Variant by variant with a minibinder against an AbiEii/AbiGii toxin family protein

The target was a nucleotidyl transferase of the AbiEii/AbiGii toxin family from Bacillota, possibly just one domain of it.

Target sequence: MPSHVTTITSFAAEKYPNIFSQKETAVLTIDVERTFWEKLTILHKIANFPEGKTLPARYARHLYDVYNLGNSWVKESAFDRKELLEKDVAFKQKFYYAKGAHYETATLSSIELLPREDVLSALQEDYQAMRNMIYGNIPEFEEILEFLEKLQEEIHGLE

Starting binder: GGEEVGMIFLAAMEFFDERKAETPEEIEKEVEKALEKFVPIMKKEFTKEEILKELEIIELVLPVLEEIFPGDKYMKLEIEFGRLLIKELKKIFS

Here is the predicted structure of the unmutated complex.
Amino acid sequence: MPSHVTTITSFAAEKYPNIFSQKETAVLTIDVERTFWEKLTILHKIANFPEGKTLPARYARHLYDVYNLGNSWVKESAFDRKELLEKDVAFKQKFYYAKGAHYETATLSSIELLPREDVLSALQEDYQAMRNMIYGNIPEFEEILEFLEKLQEEIHGLE
Amino acid sequence: GGEEVGMIFLAAMEFFDERKAETPEEIEKEVEKALEKFVPIMKKEFTKEEILKELEIIELVLPVLEEIFPGDKYMKLEIEFGRLLIKELKKIFS
């Protein structure tokens, strides 16, 4: 992760060394910390998805993204900014209502990251289709679920 | 503030993720829908200066995100959506 960021910003760092160096760090923190917590609210929406409704396409991606972010330096950085969860929830409740998402229970102590059993087949099929859109090795779906269970327990302990 | 503008941009990315758009024409249509949904909120809640400042930051991040997720076609589609959305927002708030 740092090597990709360093490579991309080396031209800009030569032009604006003081500003871009700090800007690079702030930008990465803002994007990945906010992205991490935002993705968790999406997983919570999936966990509370209304019975009898079909999941939108591409939702398995969010499980994969949380797996990768949570297995990187991003997790600890996001944990230092845990207030971002409440801010994202408040924003979504005010401006971007998702029926059946149960944002009132998307707190550190109560957030749900694991899909219910009734949607697992659909998510697994979506995940298999996703393999064609990502180059390289990706984790098994079961590995993602095992990770999400541990992450949920870890987040519940942050309060 | 600028932080909440970033949250709107992330909400627009989630909005896009719920769609099946893949072609440039389909992405343009989703950008139009996102503008209809989010521009009124942005006009009500933020100044032009706050919006334009955050858009500059987000624009610097998009190539970094593309490099973090190499070979990820979903990320490429999100970045195409994001670039076009930024372009249109700059027109609206300039």
């Amino acid at each position: 992760m740092p090597s990709h960021v360093t490579t991309i910003t080396s031209f800009a760092a030569e032009k604006y060394p003081n500003i871009f160096s700090q800007k690079e760090t702030a930008v990465l923190t803002i994007d990945v910390e906010r992205t991490f917590w935002e993705k968790l609210t999406i997983l919570h929406k999936i966990a509370n998805f209304p019975e009898g409704k079909t999941l939108p396409a591409r939702y398995a991606r969010h499980l994969y993204d949380v797996y990768n972010l949570g297995n990187s330096w991003v997790k600890e950085s996001a944990f230092d900014r845990k207030e971002l969860l409440e801010k994202d929830v408040a924003f979504k409740q005010k401006f971007y209502y998702a029926k059946g998402a149960h944002y009132e229970t998307a707190t550190l102590s109560s957030i749900e990251l694991l899909p219910r059993e009734d949607v697992l087949s659909a998510l697994q099929e979506d995940y298999q289709a996703m393999r064609n859109m990502i180059y390289g090795n990706i984790p098994e779906f079961e590995e993602i679920l095992e990770f999400l269970e541990k992450l949920q327990e870890e987040i519940h302990g942050l309060e | 503030g600028g932080e909440e503008v970033g949250m709107i941009f992330l909400a627009a990315m989630e909005f896009f993720d719920e769609r099946k758009a893949e072609t440039p024409e389909e992405i343009e249509k989703e950008v139009e829908k996102a503008l209809e949904k989010f521009v009124p909120i942005m006009k009500k809640e933020f100044t032009k200066e706050e919006i334009l400042k955050e858009l500059e930051i987000i624009e610097l991040v998009l190539p970094v995100l593309e490099e973090i997720f190499p070979g990820d076609k979903y990320m490429k589609l999100e970045i195409e959506f994001g670039r076009l959305l930024i372009k249109e927002l700059k027109k609206i708030f300039s």

All structures and binding effects here were computed predictions, not measurements.

The first variant was F15N + V64I + L77F, and the predicted outcome for binding was no change. Binder residue 64 traded target L28 for V32, F77 settled against target M133, and N15 lost a marginal touch on target Y96. These looked like small exchanges of hydrophobic contact with no net benefit. The starting design remained the template, meaning the best design so far and the base for further edits.

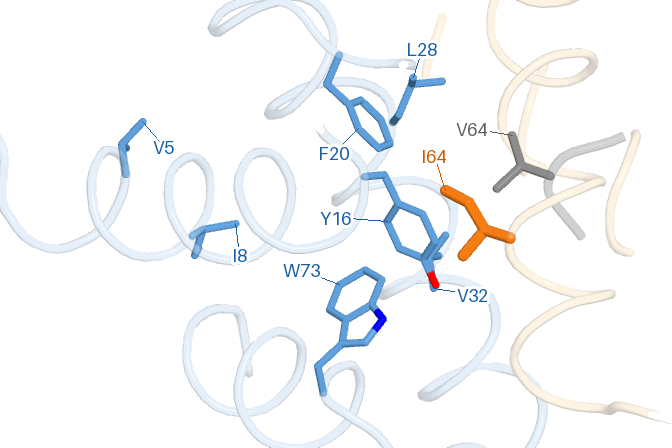
V64I near target L28, V32 and W73, with the old side chain gray, the new one orange and target residues blue. Dashes in these pictures mark polar contacts in a single prediction; the text follows the consensus of the predictions, so the two can differ.

Given A21G + E30V, the binder was expected to bind no differently. In the binder's loop, G21 gained a backbone hydrogen bond to target R58 while R19 lost its own, so the bond effectively moved. Binder position 30 had no steady target contact as either residue. The template stayed.

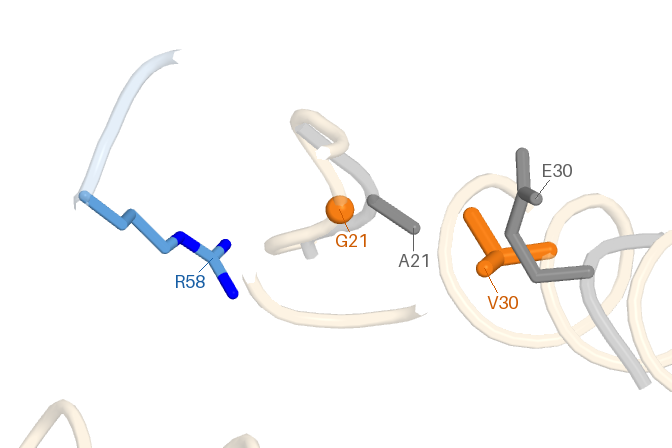
A21G + E30V, with target R58.

With A21L, the modelled complex seemed about as tightly bound, and the edit was dropped. Like glycine, leucine hydrogen-bonded to target R58 through its backbone, while binder E22 lost its salt bridge to that arginine. Side-chain size apparently mattered little at this loop position.

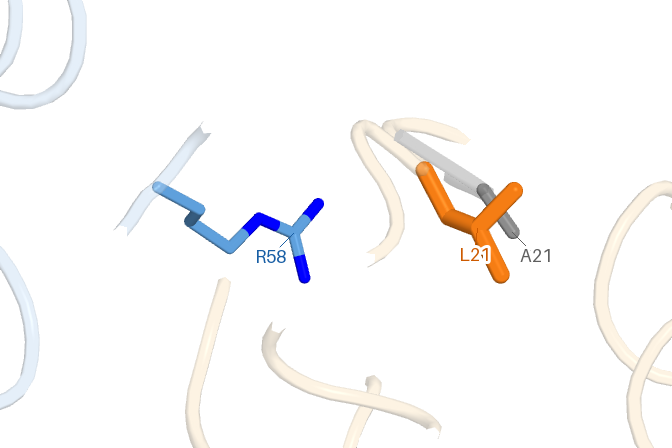
A21L beside target R58, with the old binder superimposed on the new pose.

Next came E3Q + P63D + M75K, and the predicted outcome was an improvement. In the binder's third helix, P63 had made no steady contact, whereas D63 packed against target Y16 and hydrogen-bonded to it. Removing proline may also have steadied that helix. Binder K75 formed a salt bridge with target D65, which methionine could not, although it sat near the target's positive K39 and R61. Q3 gave up the glutamate's salt bridge to target K87. No edit could be credited alone, and all three entered the template.

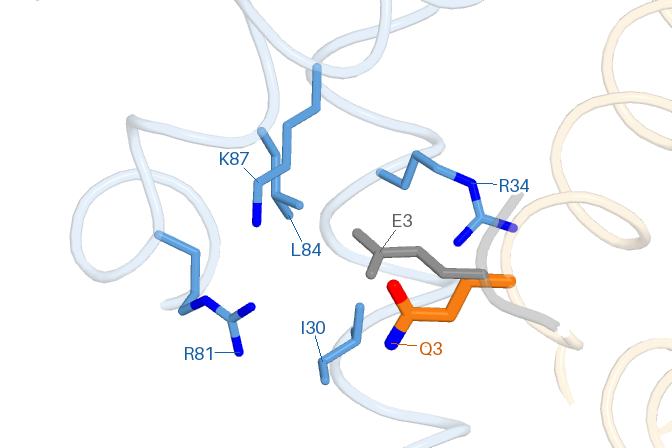
E3Q near target I30, R34 and K87.

With L65M + D72G + K73A, the binder was expected to bind worse. M65 gained packing on target V32, T35 and L69, and A73 kept the lysine's backbone hydrogen bond to target M133. However, G72 lost the aspartate's salt bridge to target R61 and its contact with I134, and binder G71 lost its backbone bond to target Y135. A loosened binder loop plausibly outweighed the new packing, and the variant was discarded.

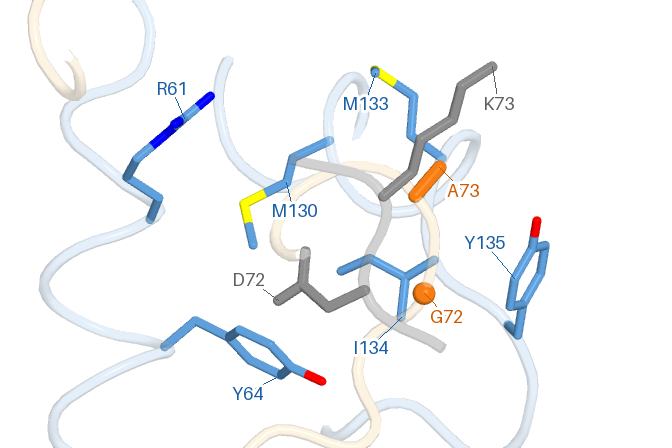
D72G + K73A near target R61, M133, I134 and Y135.

With E14I + D17N, both in the binder's first helix, the modelled complex seemed more tightly bound. E14 had formed a salt bridge with target K92 but lay close to the like-charged E38. Isoleucine removed that repulsion and packed against target E38, K39 and I42, since even charged residues offer greasy stems. N17 exchanged a salt bridge with target K39 for a hydrogen bond to H62 and packing on R61. Neutral residues seemed to suit this patch of mixed charge, and the pair was carried forward.

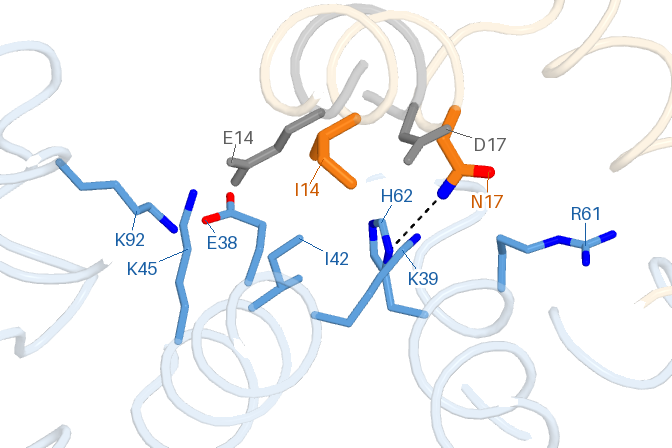
E14I + D17N among target E38, K39, I42, R61 and H62.

For F69D + K73M + Y74D, the predicted outcome was a steep decline. The variant could not be placed confidently on the target, so only the old contacts offered clues. Binder F69 had nestled against target Y64, D65, N68 and L69, and binder Y74 against target R58 and M133. Replacing both rings with small, charged aspartates probably wrecked that packing, though K73M could not be excluded as a cause. The template stayed.

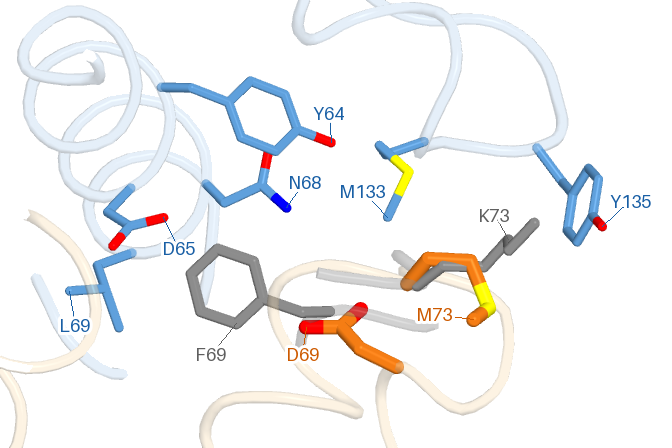
F69D + K73M near target Y64, L69 and M133, with the variant superimposed on the earlier design's pose.

Given E45F + V61F, the binder was expected to bind worse, and neither edit was kept. F45 merely touched target F95, as the glutamate had. At binder position 61, the ring reached target T35 but gave up the valine's contact with L28, and binder I68 and F69 each lost some packing. Phenylalanine may have been too bulky there, nudging the third helix out of place.

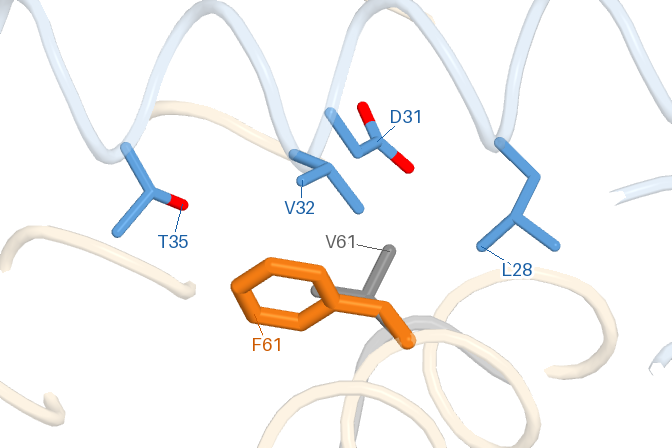
V61F among target L28, D31, V32 and T35.

With G6F, the modelled complex seemed much more tightly bound. Glycine had made no steady contact from the binder's first helix, whereas phenylalanine lay against target D31. Nearby, binder Q3 gained a hydrogen bond to target R34, and binder M7 gained packing on target E38. The ring probably filled empty space, and replacing a flexible glycine may have firmed up the helix. This single edit clearly accounted for the gain and joined the template.

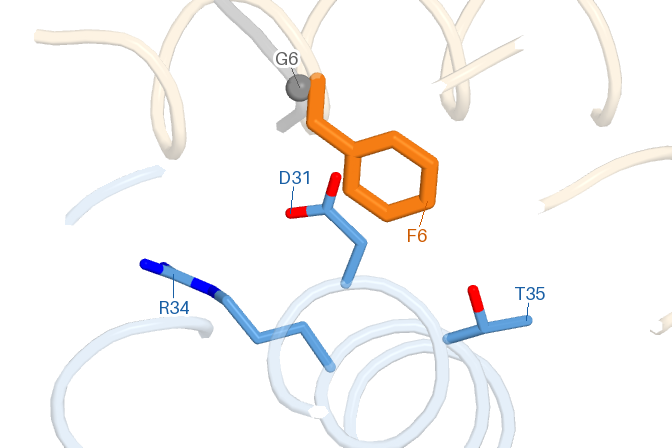
G6F beside target D31, R34 and T35.

The next variant was Q3V + F6Y + I68M, and the predicted outcome was essentially no change. Y6 kept the packing on target D31 and added a hydrogen bond to T35, while V3 lost the glutamine's contacts with target I30 and R34. M68 retained the backbone bond to target N68 but shifted some packing toward V74. Gains and losses may have cancelled, and the template stood.

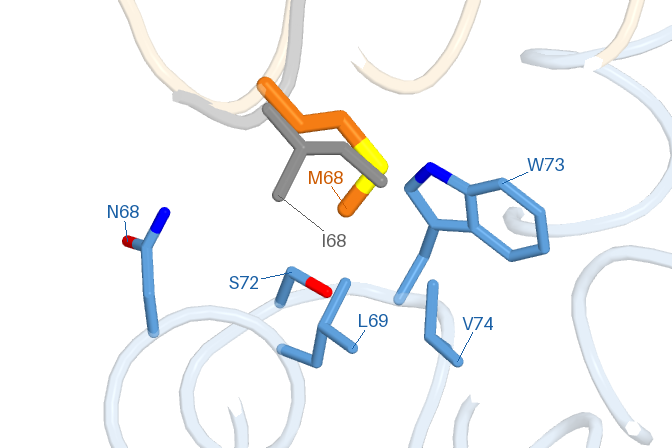
I68M near target N68, L69 and V74.

Given Q3E + K75M, which restored two starting residues, the binder was expected to bind far worse. E3 formed a salt bridge with target R34 but lost the contact with I30. M75 only grazed target D65, where lysine had made a salt bridge. Binder R19, D63 and I68 also lost hydrogen bonds, suggesting a wider shift. At least one of Q3 and K75 evidently mattered, and both stayed.

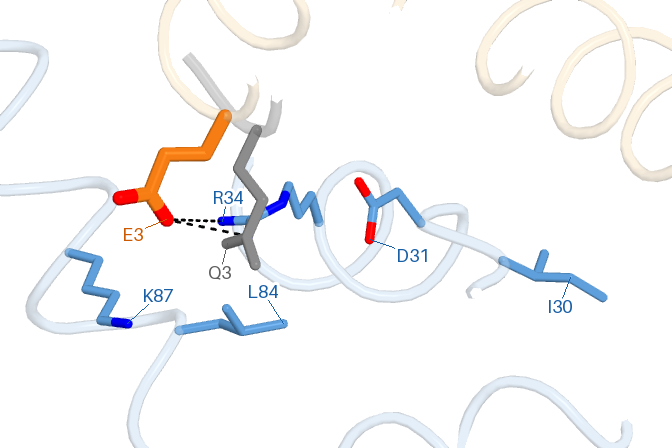
Q3E near target I30, D31 and R34.

With F6P, the modelled complex seemed much more loosely bound. Proline still touched target D31, but binder Q3 lost its hold on target I30 and R34, and binder M7 lost target E38. Proline lacks the backbone NH that helices use for hydrogen bonding and covers less surface than phenylalanine, so it probably distorted the helix while filling less space. F6 stayed.

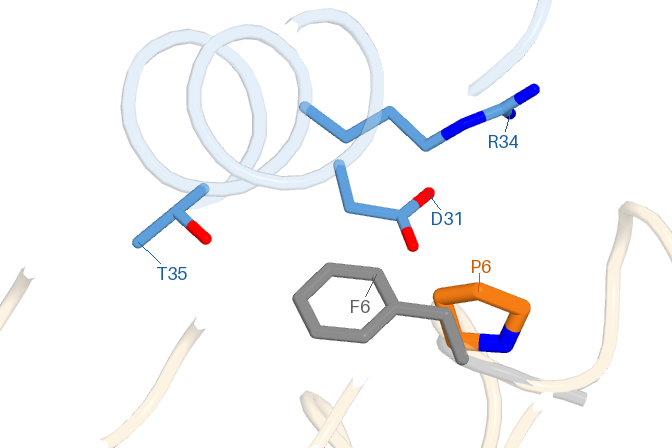
F6P beside target D31, R34 and T35.

For F6W + E18W, the predicted outcome was about the same binding. W6 packed on target D31 and hydrogen-bonded to its backbone and to T35, though binder Q3 lost its bond to target R34. W18 rested on target Y59, as the glutamate had. Both large rings appeared to be tolerated, but neither was adopted.

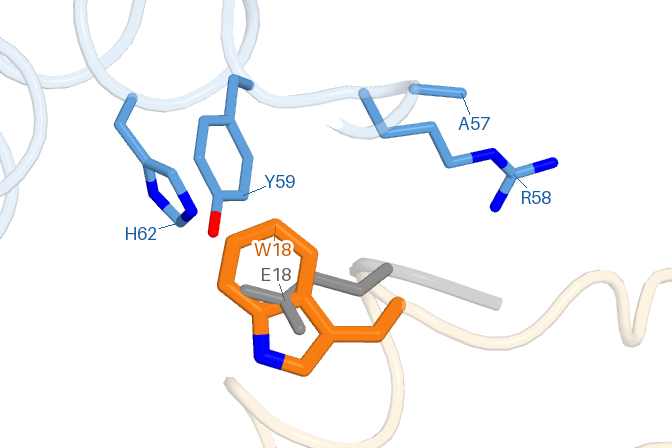
E18W near target R58, Y59 and H62.

Given F6Y + R19K, the binder was expected to bind no differently, and the template held. Tyrosine again hydrogen-bonded to target T35 without a net gain, suggesting that the ring mattered more than its hydroxyl. K19 preserved the arginine's bond to target R58, which came from the binder's backbone.

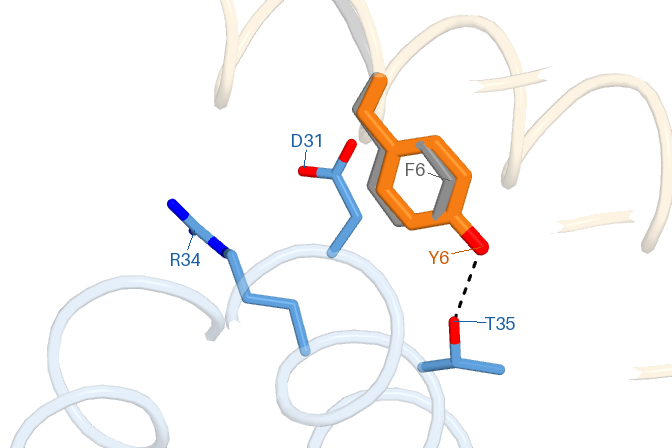
F6Y beside target D31, R34 and T35.

With E54D, the modelled complex seemed just as tightly bound. The shorter side chain withdrew a negative charge from near target D31 and made no steady contact, while binder Q3 lost its hydrogen bond to target R34. Either the repulsion was mild or the changes offset each other. E54 stayed.

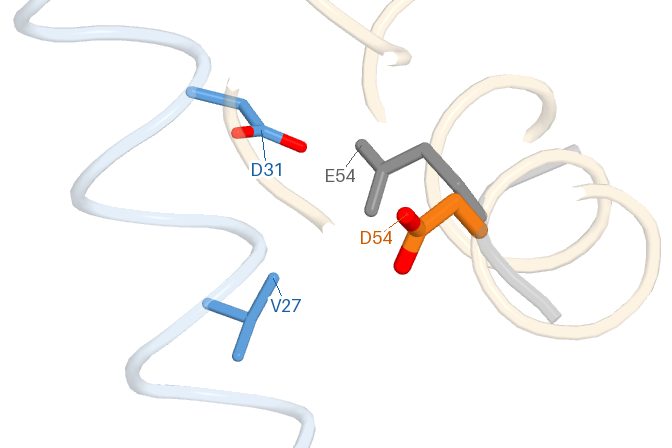
E54D near target V27 and D31.

Then came F6Q + I8Y + D63W, and the predicted outcome was a decline. Q6 hydrogen-bonded to target D31 but offered no ring, and binder Q3 and M7 lost some packing. Y8 added target F95 to its contact with F91. W63 packed on target I8 and F11 but gave up the hydrogen bond to Y16. Losing either F6 or D63 could have explained the drop, and the template was retained.

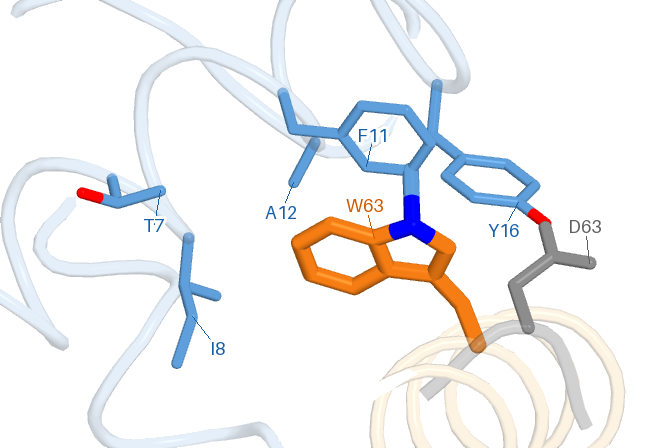
D63W near target I8, F11 and Y16.

Given E18W + D72F, the binder was expected to bind far worse, so the variant was rejected. No reliable bound arrangement emerged. Since E18W had been tolerated alongside F6W, suspicion fell on D72F, which replaced the salt-bridge partner of target R61 with a bulky, uncharged ring. That fitted the earlier decline involving D72G, though neither edit was tested alone.

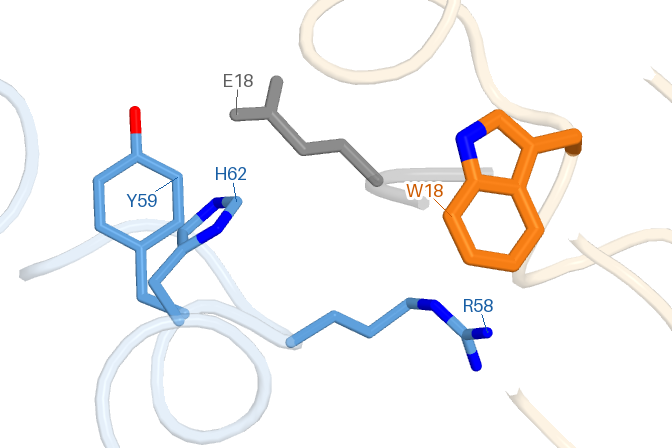
E18W near target R58, Y59 and H62, with the variant superimposed on the earlier design's pose.

The best design overall carried E3Q + G6F + E14I + D17N + P63D + M75K. It had a confidently modelled interface and was predicted to bind far better than the start.

Final binder: GGQEVFMIFLAAMIFFNERKAETPEEIEKEVEKALEKFVPIMKKEFTKEEILKELEIIELVLDVLEEIFPGDKYKKLEIEFGRLLIKELKKIFS

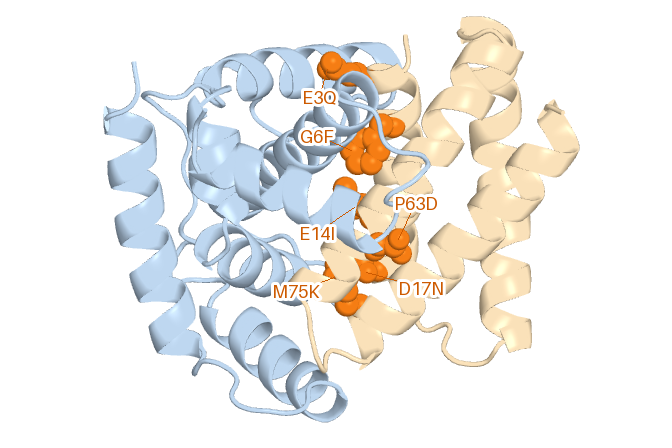
The final complex, with the target pale blue, the binder pale orange and side chains differing from the start as orange spheres.

The predictions most clearly favored an aromatic residue at binder position 6, against target D31. Phenylalanine sufficed, tyrosine and tryptophan looked comparable, and glycine and proline did much worse. Along the same helix, they favored hydrophobic I14 against target E38 and I42 together with neutral, polar N17 near target R61. In the third helix, they leaned toward a compact hydrophobic residue at 61, against target L28, and a hydrogen-bonding D63 facing target Y16.

Binder residues 69 to 75 seemed especially sensitive, although the evidence came from combined edits. There the predictions favored rings at 69, against target Y64 and L69, and at 74, against target R58 and M133. They also favored acidic D72 for target R61 and basic K75 for target D65, the latter together with neutral Q3 by target R34. Binder positions 18, 19, 21 and 54 tolerated the substitutions tried in at least one variant each. The moves to avoid were putting proline at 6, crowding 61, stripping those rings and breaking those salt bridges.